# Stepwise substitution of a nanobody against bacterial peptidyl-tRNA hydrolase

The target is a bacterial peptidyl-tRNA hydrolase.

Target sequence: MKQVIVIRRDLKMRRGKEIAQGAHASMAALLQGATFEADGSVRVAVDPEARAWLQGAFTKIAVKVNSEEELLAVRDRAVAAGIPHALIQDAGRTEFHGVPTYTALAVGPASTERIDPVTGDLSLY

Starting nanobody, numbered sequentially rather than by an antibody scheme: QVQLVESGGGSVQAGGSLRLSCAASGYPISYLTVAWFRQAPGKGDERVAVIEGYDGTTNYADSVKGRFTISQDNAKNTVYLQMNSLKPEDTALYYCASGLQFFGVVALYNWGQGTQVTVSS

Folding the sequences together gives this model.
Amino acid sequence: MKQVIVIRRDLKMRRGKEIAQGAHASMAALLQGATFEADGSVRVAVDPEARAWLQGAFTKIAVKVNSEEELLAVRDRAVAAGIPHALIQDAGRTEFHGVPTYTALAVGPASTERIDPVTGDLSLY
Amino acid sequence: QVQLVESGGGSVQAGGSLRLSCAASGYPISYLTVAWFRQAPGKGDERVAVIEGYDGTTNYADSVKGRFTISQDNAKNTVYLQMNSLKPEDTALYYCASGLQFFGVVALYNWGQGTQVTVSS
Repeated sequence: MKQVIVIRRDLKMRRGKEIAQGAHASMAALLQGATFEADGSVRVAVDPEARAWLQGAFTKIAVKVNSEEELLAVRDRAVAAGIPHALIQDAGRTEFHGVPTYTALAVGPASTERIDPVTGDLSLY
Repeated sequence: QVQLVESGGGSVQAGGSLRLSCAASGYPISYLTVAWFRQAPGKGDERVAVIEGYDGTTNYADSVKGRFTISQDNAKNTVYLQMNSLKPEDTALYYCASGLQFFGVVALYNWGQGTQVTVSS
């Protein structure tokens, strides 16, 4: 089981912002099943692969793309493969001149066999 | 898992109107951020309109502000895009997406297949 974090390296984000975008993507992918309870707790429904990932090595792989088109092509492959994902659009207030900008994508968590067709051709970050 | 199905696309003459629907299943739209996007040939994605299901707050791209209106019907679990004063430049595949908004960031998880809108001059 692994999760792959795809980062827009072409945006040349400062290191701290780039790390934050990856963190947004990784966390958001898990939180898509979240229920916010009245008692202040958060309950997250996970599929069997996500459960195995949480209880295993918790593996994350960082990879890069160099354009919005490449990022969206990876998103389209994840959609076609039926793999959970989270696409991060930053409001652009700090680094993108106020323009909402796609910055990162998390693919999975899922089995390596299911993820590799989606992200296996991408360069490690 | 949220599933999204668009409808209401078609062909219309410039100056006409269409209403697109984004029917959601699997989760209440009152807990979601829902956005309409469009993709024209040779162009990237444009986020046209966003609605926050929790409080009904909306946001629009400058290119459609004043002409398009996003709204929700929680009883039907459906988000609408009312498109008025249509121009040939509005020709695109329109699709909806759902996710969660955090301050400064939208995380998008689910995507519709899209409905084609064609505006003839």

All structures and binding effects described here are computed, and none is measured.

## 1. Leu108→Val

Leu108→Val, in the binder's CDR3, moves predicted binding downward from the baseline, the best design so far. Leu108 makes a main-chain hydrogen bond with target Leu87, whereas the variant yields no reliable model of the complex. Valine could form the same bond, so its shorter, branched side chain may be responsible.

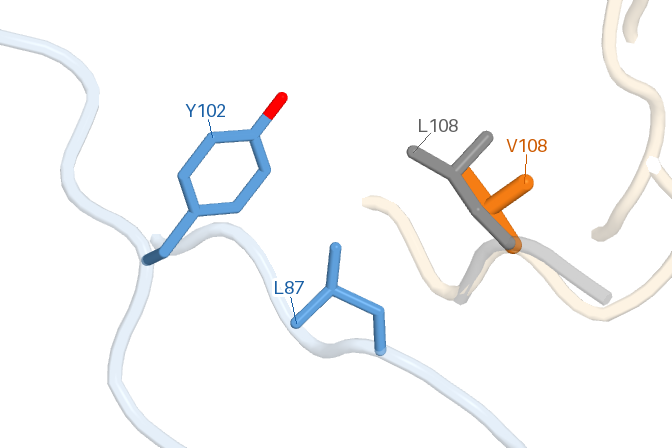
Leu108→Val beside target Leu87 and Tyr102, with the old side chain gray, the new one orange and target residues blue. In every panel, a dashed line is a polar contact in that particular model; only those that persist from model to model count as bonds in the text.

## 2. Leu32→Tyr

The predicted effect of Leu32→Tyr, in CDR1, is favorable for binding. Leucine has no persistent contact, while tyrosine grazes target Gln32 and Ala34. Its longer, hydroxyl-tipped side chain may reach this loop more easily. The variant becomes the baseline.

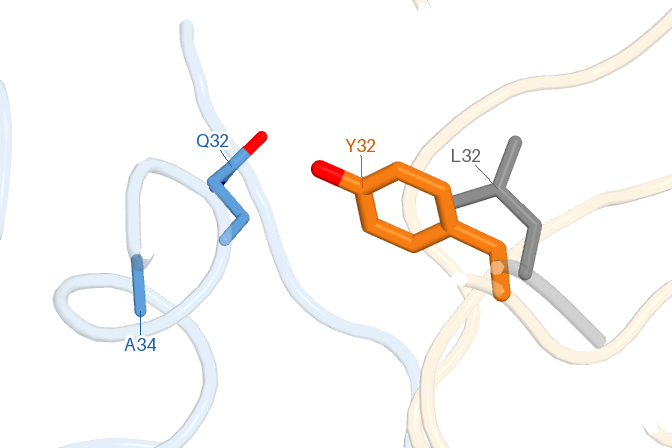
Leu32→Tyr with target Gln32 and Ala34.

## 3. Tyr109→Asp

With Tyr109→Asp in CDR3, the binder is expected to fall far below the baseline. Tyr109 rests against target Ala28, Gln32 and Ala86, hydrogen-bonds to the Ala28 backbone, and bonds to His85 through its own main chain. Aspartate leaves no dependable binding arrangement, perhaps because a negative charge is costly to bury among these alanines.

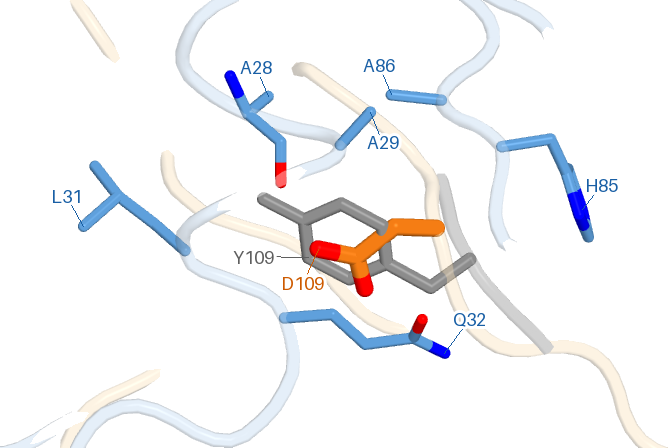
Tyr109→Asp with target Ala28, Gln32, His85 and Ala86.

## 4. Tyr54→Arg/Val105→Ile

Tyr54→Arg/Val105→Ile shifts predicted binding upward, and both substitutions enter the baseline. Binder position 54, in CDR2, makes no lasting contact with either side chain. In CDR3, Ile105 lies against target His24, Ile88 and Asp90, just as valine does. These contacts neither explain the gain nor assign it to one substitution.

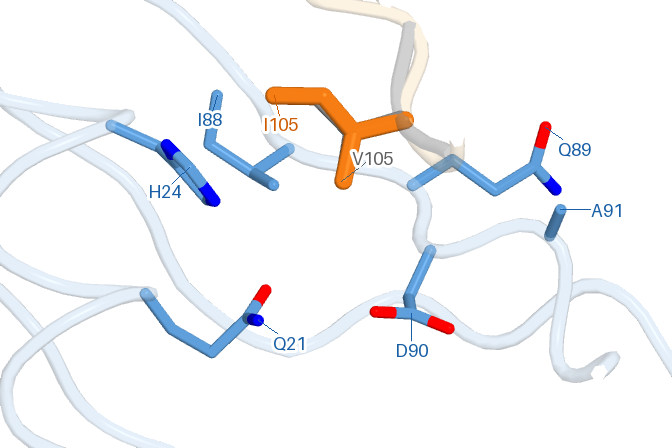
Val105→Ile with target His24, Ile88 and Asp90.

## 5. Tyr109→Ser

Tyr109→Ser is computed to be roughly neutral for binding and is not retained. Serine gives up target Ala28 and Ala86, keeps the Gln32 and His85 contacts, and adds a hydrogen bond to the His85 backbone. Binder Leu100 also meets target Leu31. The ring thus appears dispensable, suggesting that charge is aspartate's main liability.

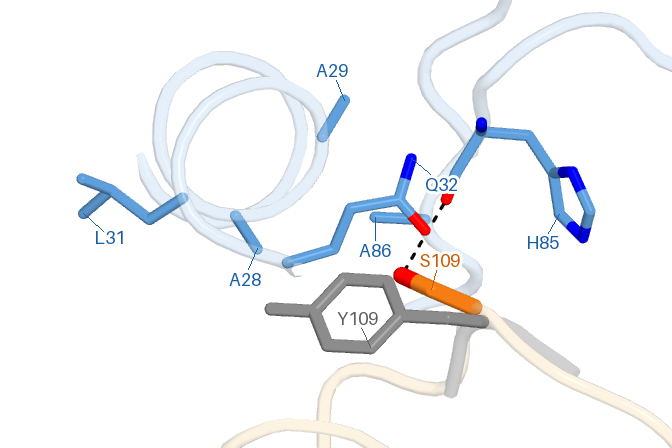
Tyr109→Ser with target Ala28, Gln32, His85 and Ala86.

## 6. Leu108→Val

As long as it carries Leu108→Val, the binder is predicted to perform far worse than the current baseline. The main-chain bond to target Leu87 again gives way to an uncertain complex. Recurrence in a second background suggests that leucine's shape helps position this stretch of CDR3.

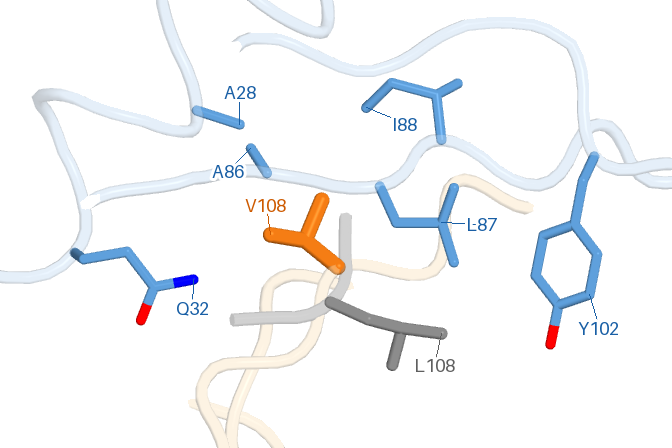
Leu108→Val with target Ala86, Leu87, Ile88 and Tyr102.

## 7. Val106→Leu

For Val106→Leu, in CDR3, the predicted direction of binding is upward, and the substitution is carried forward. Both residues bond main chain to main chain with target Gln89, so the contacts leave the improvement unexplained. A somewhat larger nonpolar side chain may support the loop better.

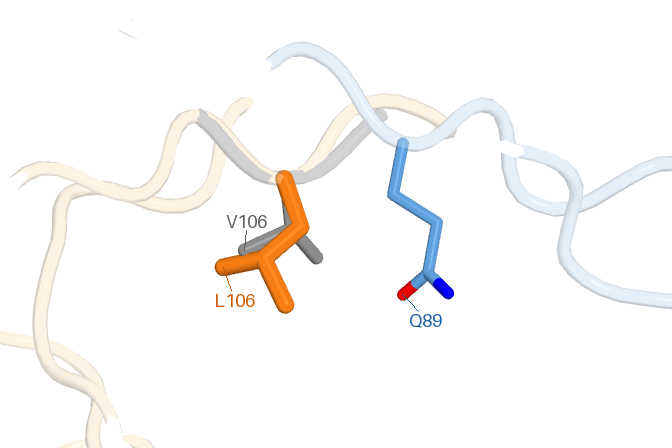
Val106→Leu with target Gln89.

## 8. Tyr109→Ser

Tyr109→Ser has an essentially neutral modelled effect on binding in this background, and the baseline stands. Serine again trades packing on target Ala28 and Ala86 for a further bond to the His85 backbone, while binder Trp111 gains contact with target Val79. These gains may offset the missing ring.

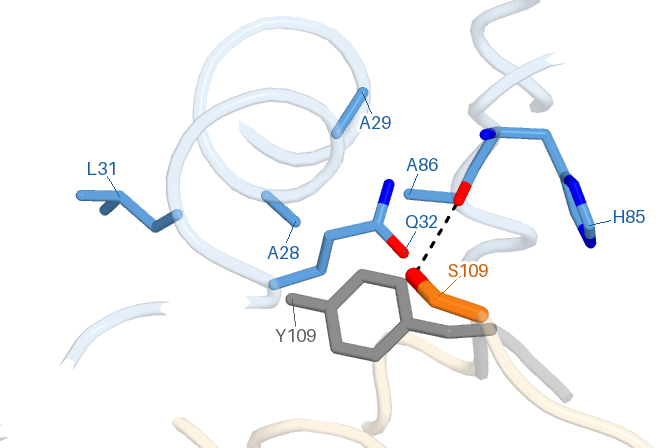
Tyr109→Ser among target Ala28, Gln32, His85 and Ala86.

## 9. Tyr31→Asn/Glu52→Asn/Phe102→Trp/Tyr109→Ser

With Tyr31→Asn/Glu52→Asn/Phe102→Trp/Tyr109→Ser included, the binder is expected to outbind the baseline, and all four substitutions are kept. In CDR3, Phe102 only brushes target Leu31, whereas Trp102 settles against target Ala28. Ser109 leaves that same alanine and hydrogen-bonds to target Gln32 and His85.

In CDR1, Asn31 forfeits tyrosine's bond to the target Phe36 backbone, and binder Asp45 loses its bond to target Tyr102. CDR2 position 52 has no stable contact before or after. Tryptophan may cover the surface that Tyr109 vacates, but no single substitution can be credited.

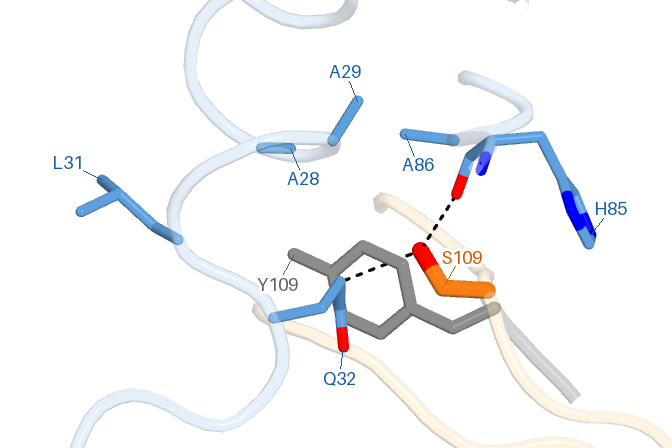
Tyr109→Ser alongside target Ala28, Gln32, His85 and Ala86.

## 10. Asp55→Thr

Asp55→Thr moves predicted binding in neither direction and is set aside. This CDR2 position engages the target with neither residue, which probably explains why removing its charge matters little.

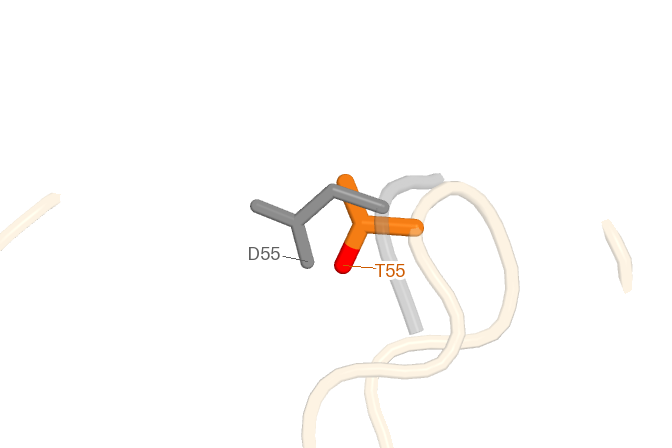
Asp55→Thr, with no target residue near enough to draw.

## 11. Leu106→Phe

The computed effect of Leu106→Phe on binding is about neutral, so leucine stays. The main-chain bond to target Gln89 persists. The position seems to accommodate an aromatic ring without profiting from it.

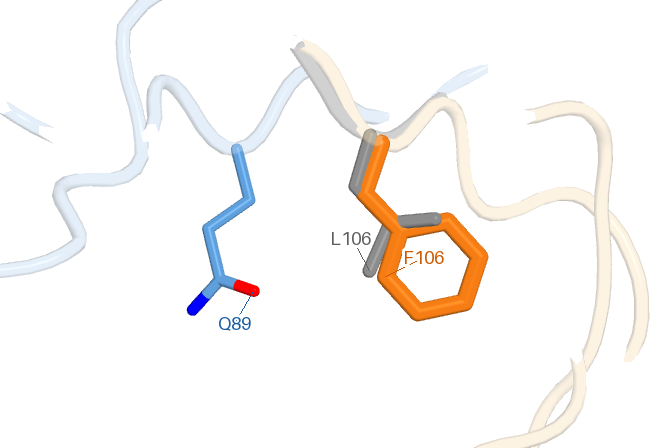
Leu106→Phe with target Gln89.

## 12. Ser30→Arg/Val34→Thr

Carrying Ser30→Arg/Val34→Thr, the binder is predicted to track the baseline closely, and the pair is dropped. Neither CDR1 position holds a contact before or after. Binder Asp45 regains its bond to target Tyr102 without evident benefit.

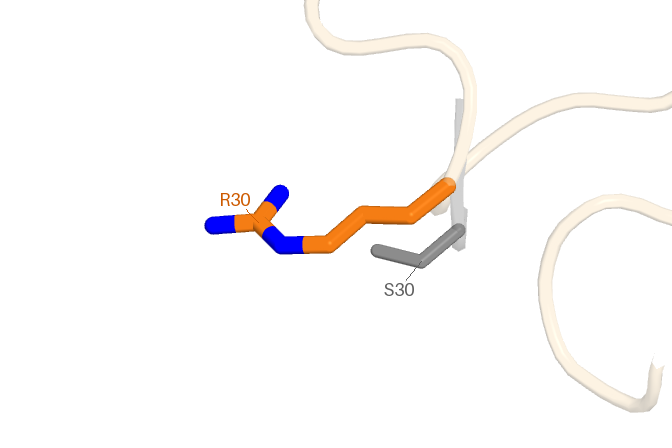
Ser30→Arg, with no target residue within drawing distance.

## 13. Gly99→Val/Leu106→Lys

Gly99→Val/Leu106→Lys, both in CDR3, sends predicted binding sharply downward and is discarded. Val99 skims target Gln32 as glycine does, and Lys106 preserves the main-chain bond to target Gln89. However, binder framework residue Arg47 loses its hydrogen bond to Gln89 and its packing on Gln89 and Pro100.

New contacts from binder Tyr27 to target Ala45, and binder Tyr32 to target Gln32 and Gly33, do not compensate. Lysine may repel Arg47, or valine may strain the loop where glycine is flexible, and this step cannot separate the two.

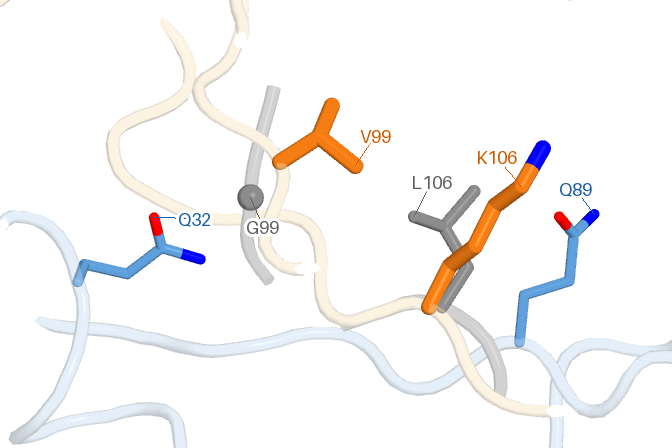
Gly99→Val/Leu106→Lys with target Gln32 and Gln89.

## 14. Ile105→Val

The reversion Ile105→Val is predicted to be about neutral for binding, and isoleucine remains. Valine keeps target His24 but loses Ile88 and Asp90. Either branched side chain apparently suffices, which cautions against crediting isoleucine for step 4.

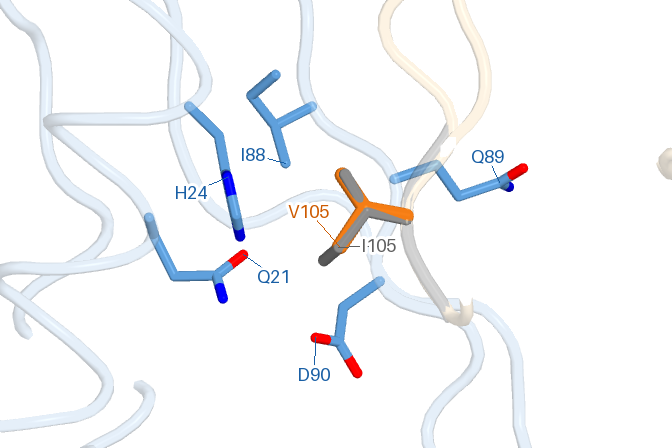
Ile105→Val with target His24, Ile88 and Asp90.

## 15. Arg54→Lys

With Arg54→Lys, modelled binding stays close to the baseline, which is unchanged. Both positively charged residues only graze target Phe36, so the exchange is conservative and peripheral. The bond from binder Asp45 to target Tyr102 reappears, again with no clear advantage.

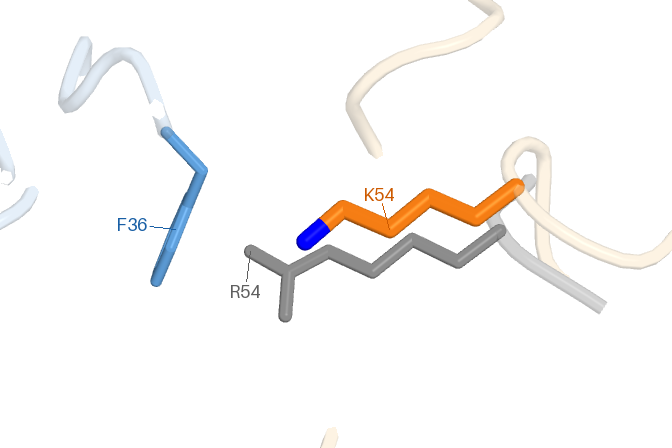
Arg54→Lys with target Phe36.

## 16. Phe103→Ile

Phe103→Ile, in CDR3, leaves predicted binding about level and is not adopted. The phenyl ring lies against target Arg93, while isoleucine finds no consistent partner, and binder Tyr32 gains packing on target Gln32. The Arg93 contact may be minor, or its loss may be offset.

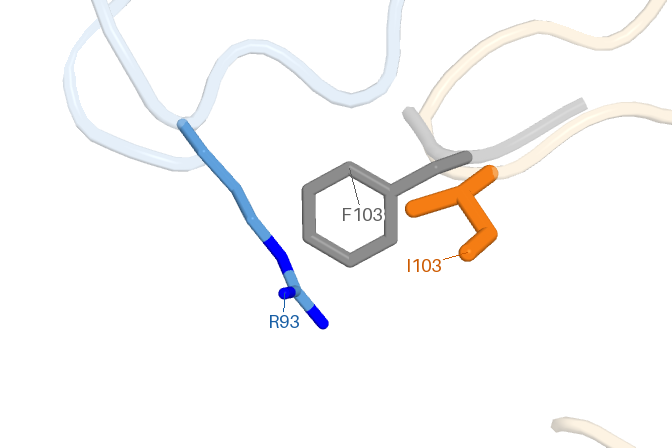
Phe103→Ile with target Arg93.

## The resulting design and what the target favors

The best design emerges from step 9. It carries Tyr31→Asn/Leu32→Tyr/Glu52→Asn/Tyr54→Arg/Phe102→Trp/Val105→Ile/Val106→Leu/Tyr109→Ser and is predicted to bind far better than the starting nanobody, through a confidently modelled interface.

Final sequence: QVQLVESGGGSVQAGGSLRLSCAASGYPISNYTVAWFRQAPGKGDERVAVINGRDGTTNYADSVKGRFTISQDNAKNTVYLQMNSLKPEDTALYYCASGLQWFGILALSNWGQGTQVTVSS

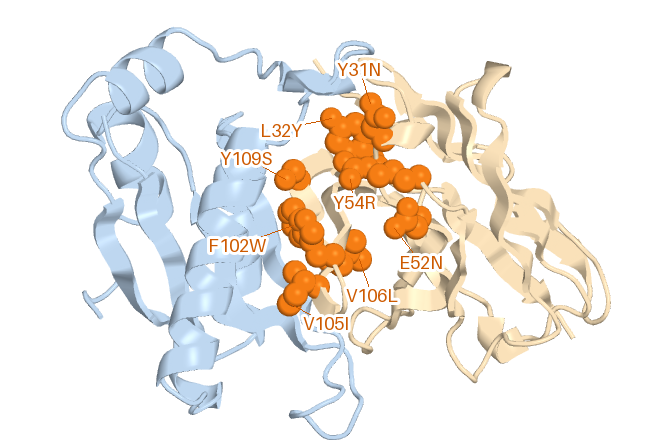
The final complex, with the target pale blue, the binder pale orange and side chains that differ from the start as orange spheres.

The predictions favor a CDR3 that pairs with the target's strand, with main-chain bonds from binder Gly104, Leu106, Leu108 and Ser109 to target Ala91, Gln89, Leu87 and His85, respectively. Side chains still matter along this segment. Binder position 108 prefers leucine, 106 leucine or phenylalanine, and 105 isoleucine or valine against target His24. Position 109 accepts uncharged tyrosine or serine, and the best design combines serine with binder Trp102 on target Ala28.

Around this core, the models favor binder Tyr32, which ultimately hydrogen-bonds to the backbone of target Gly33 and Ala34, while binder Leu100 covers target Leu31 and Gln32. Two framework residues, never substituted, also form part of the interface: Arg47 meets target Gln89 and Pro100, and Trp111 meets target Arg75, Val79, His85 and Leu87.

The later exchanges at binder positions 30, 34, 54, 55 and 103 make little predicted difference. The predictions disfavor valine at 108, aspartate at 109, and the combination of valine at 99 with lysine at 106.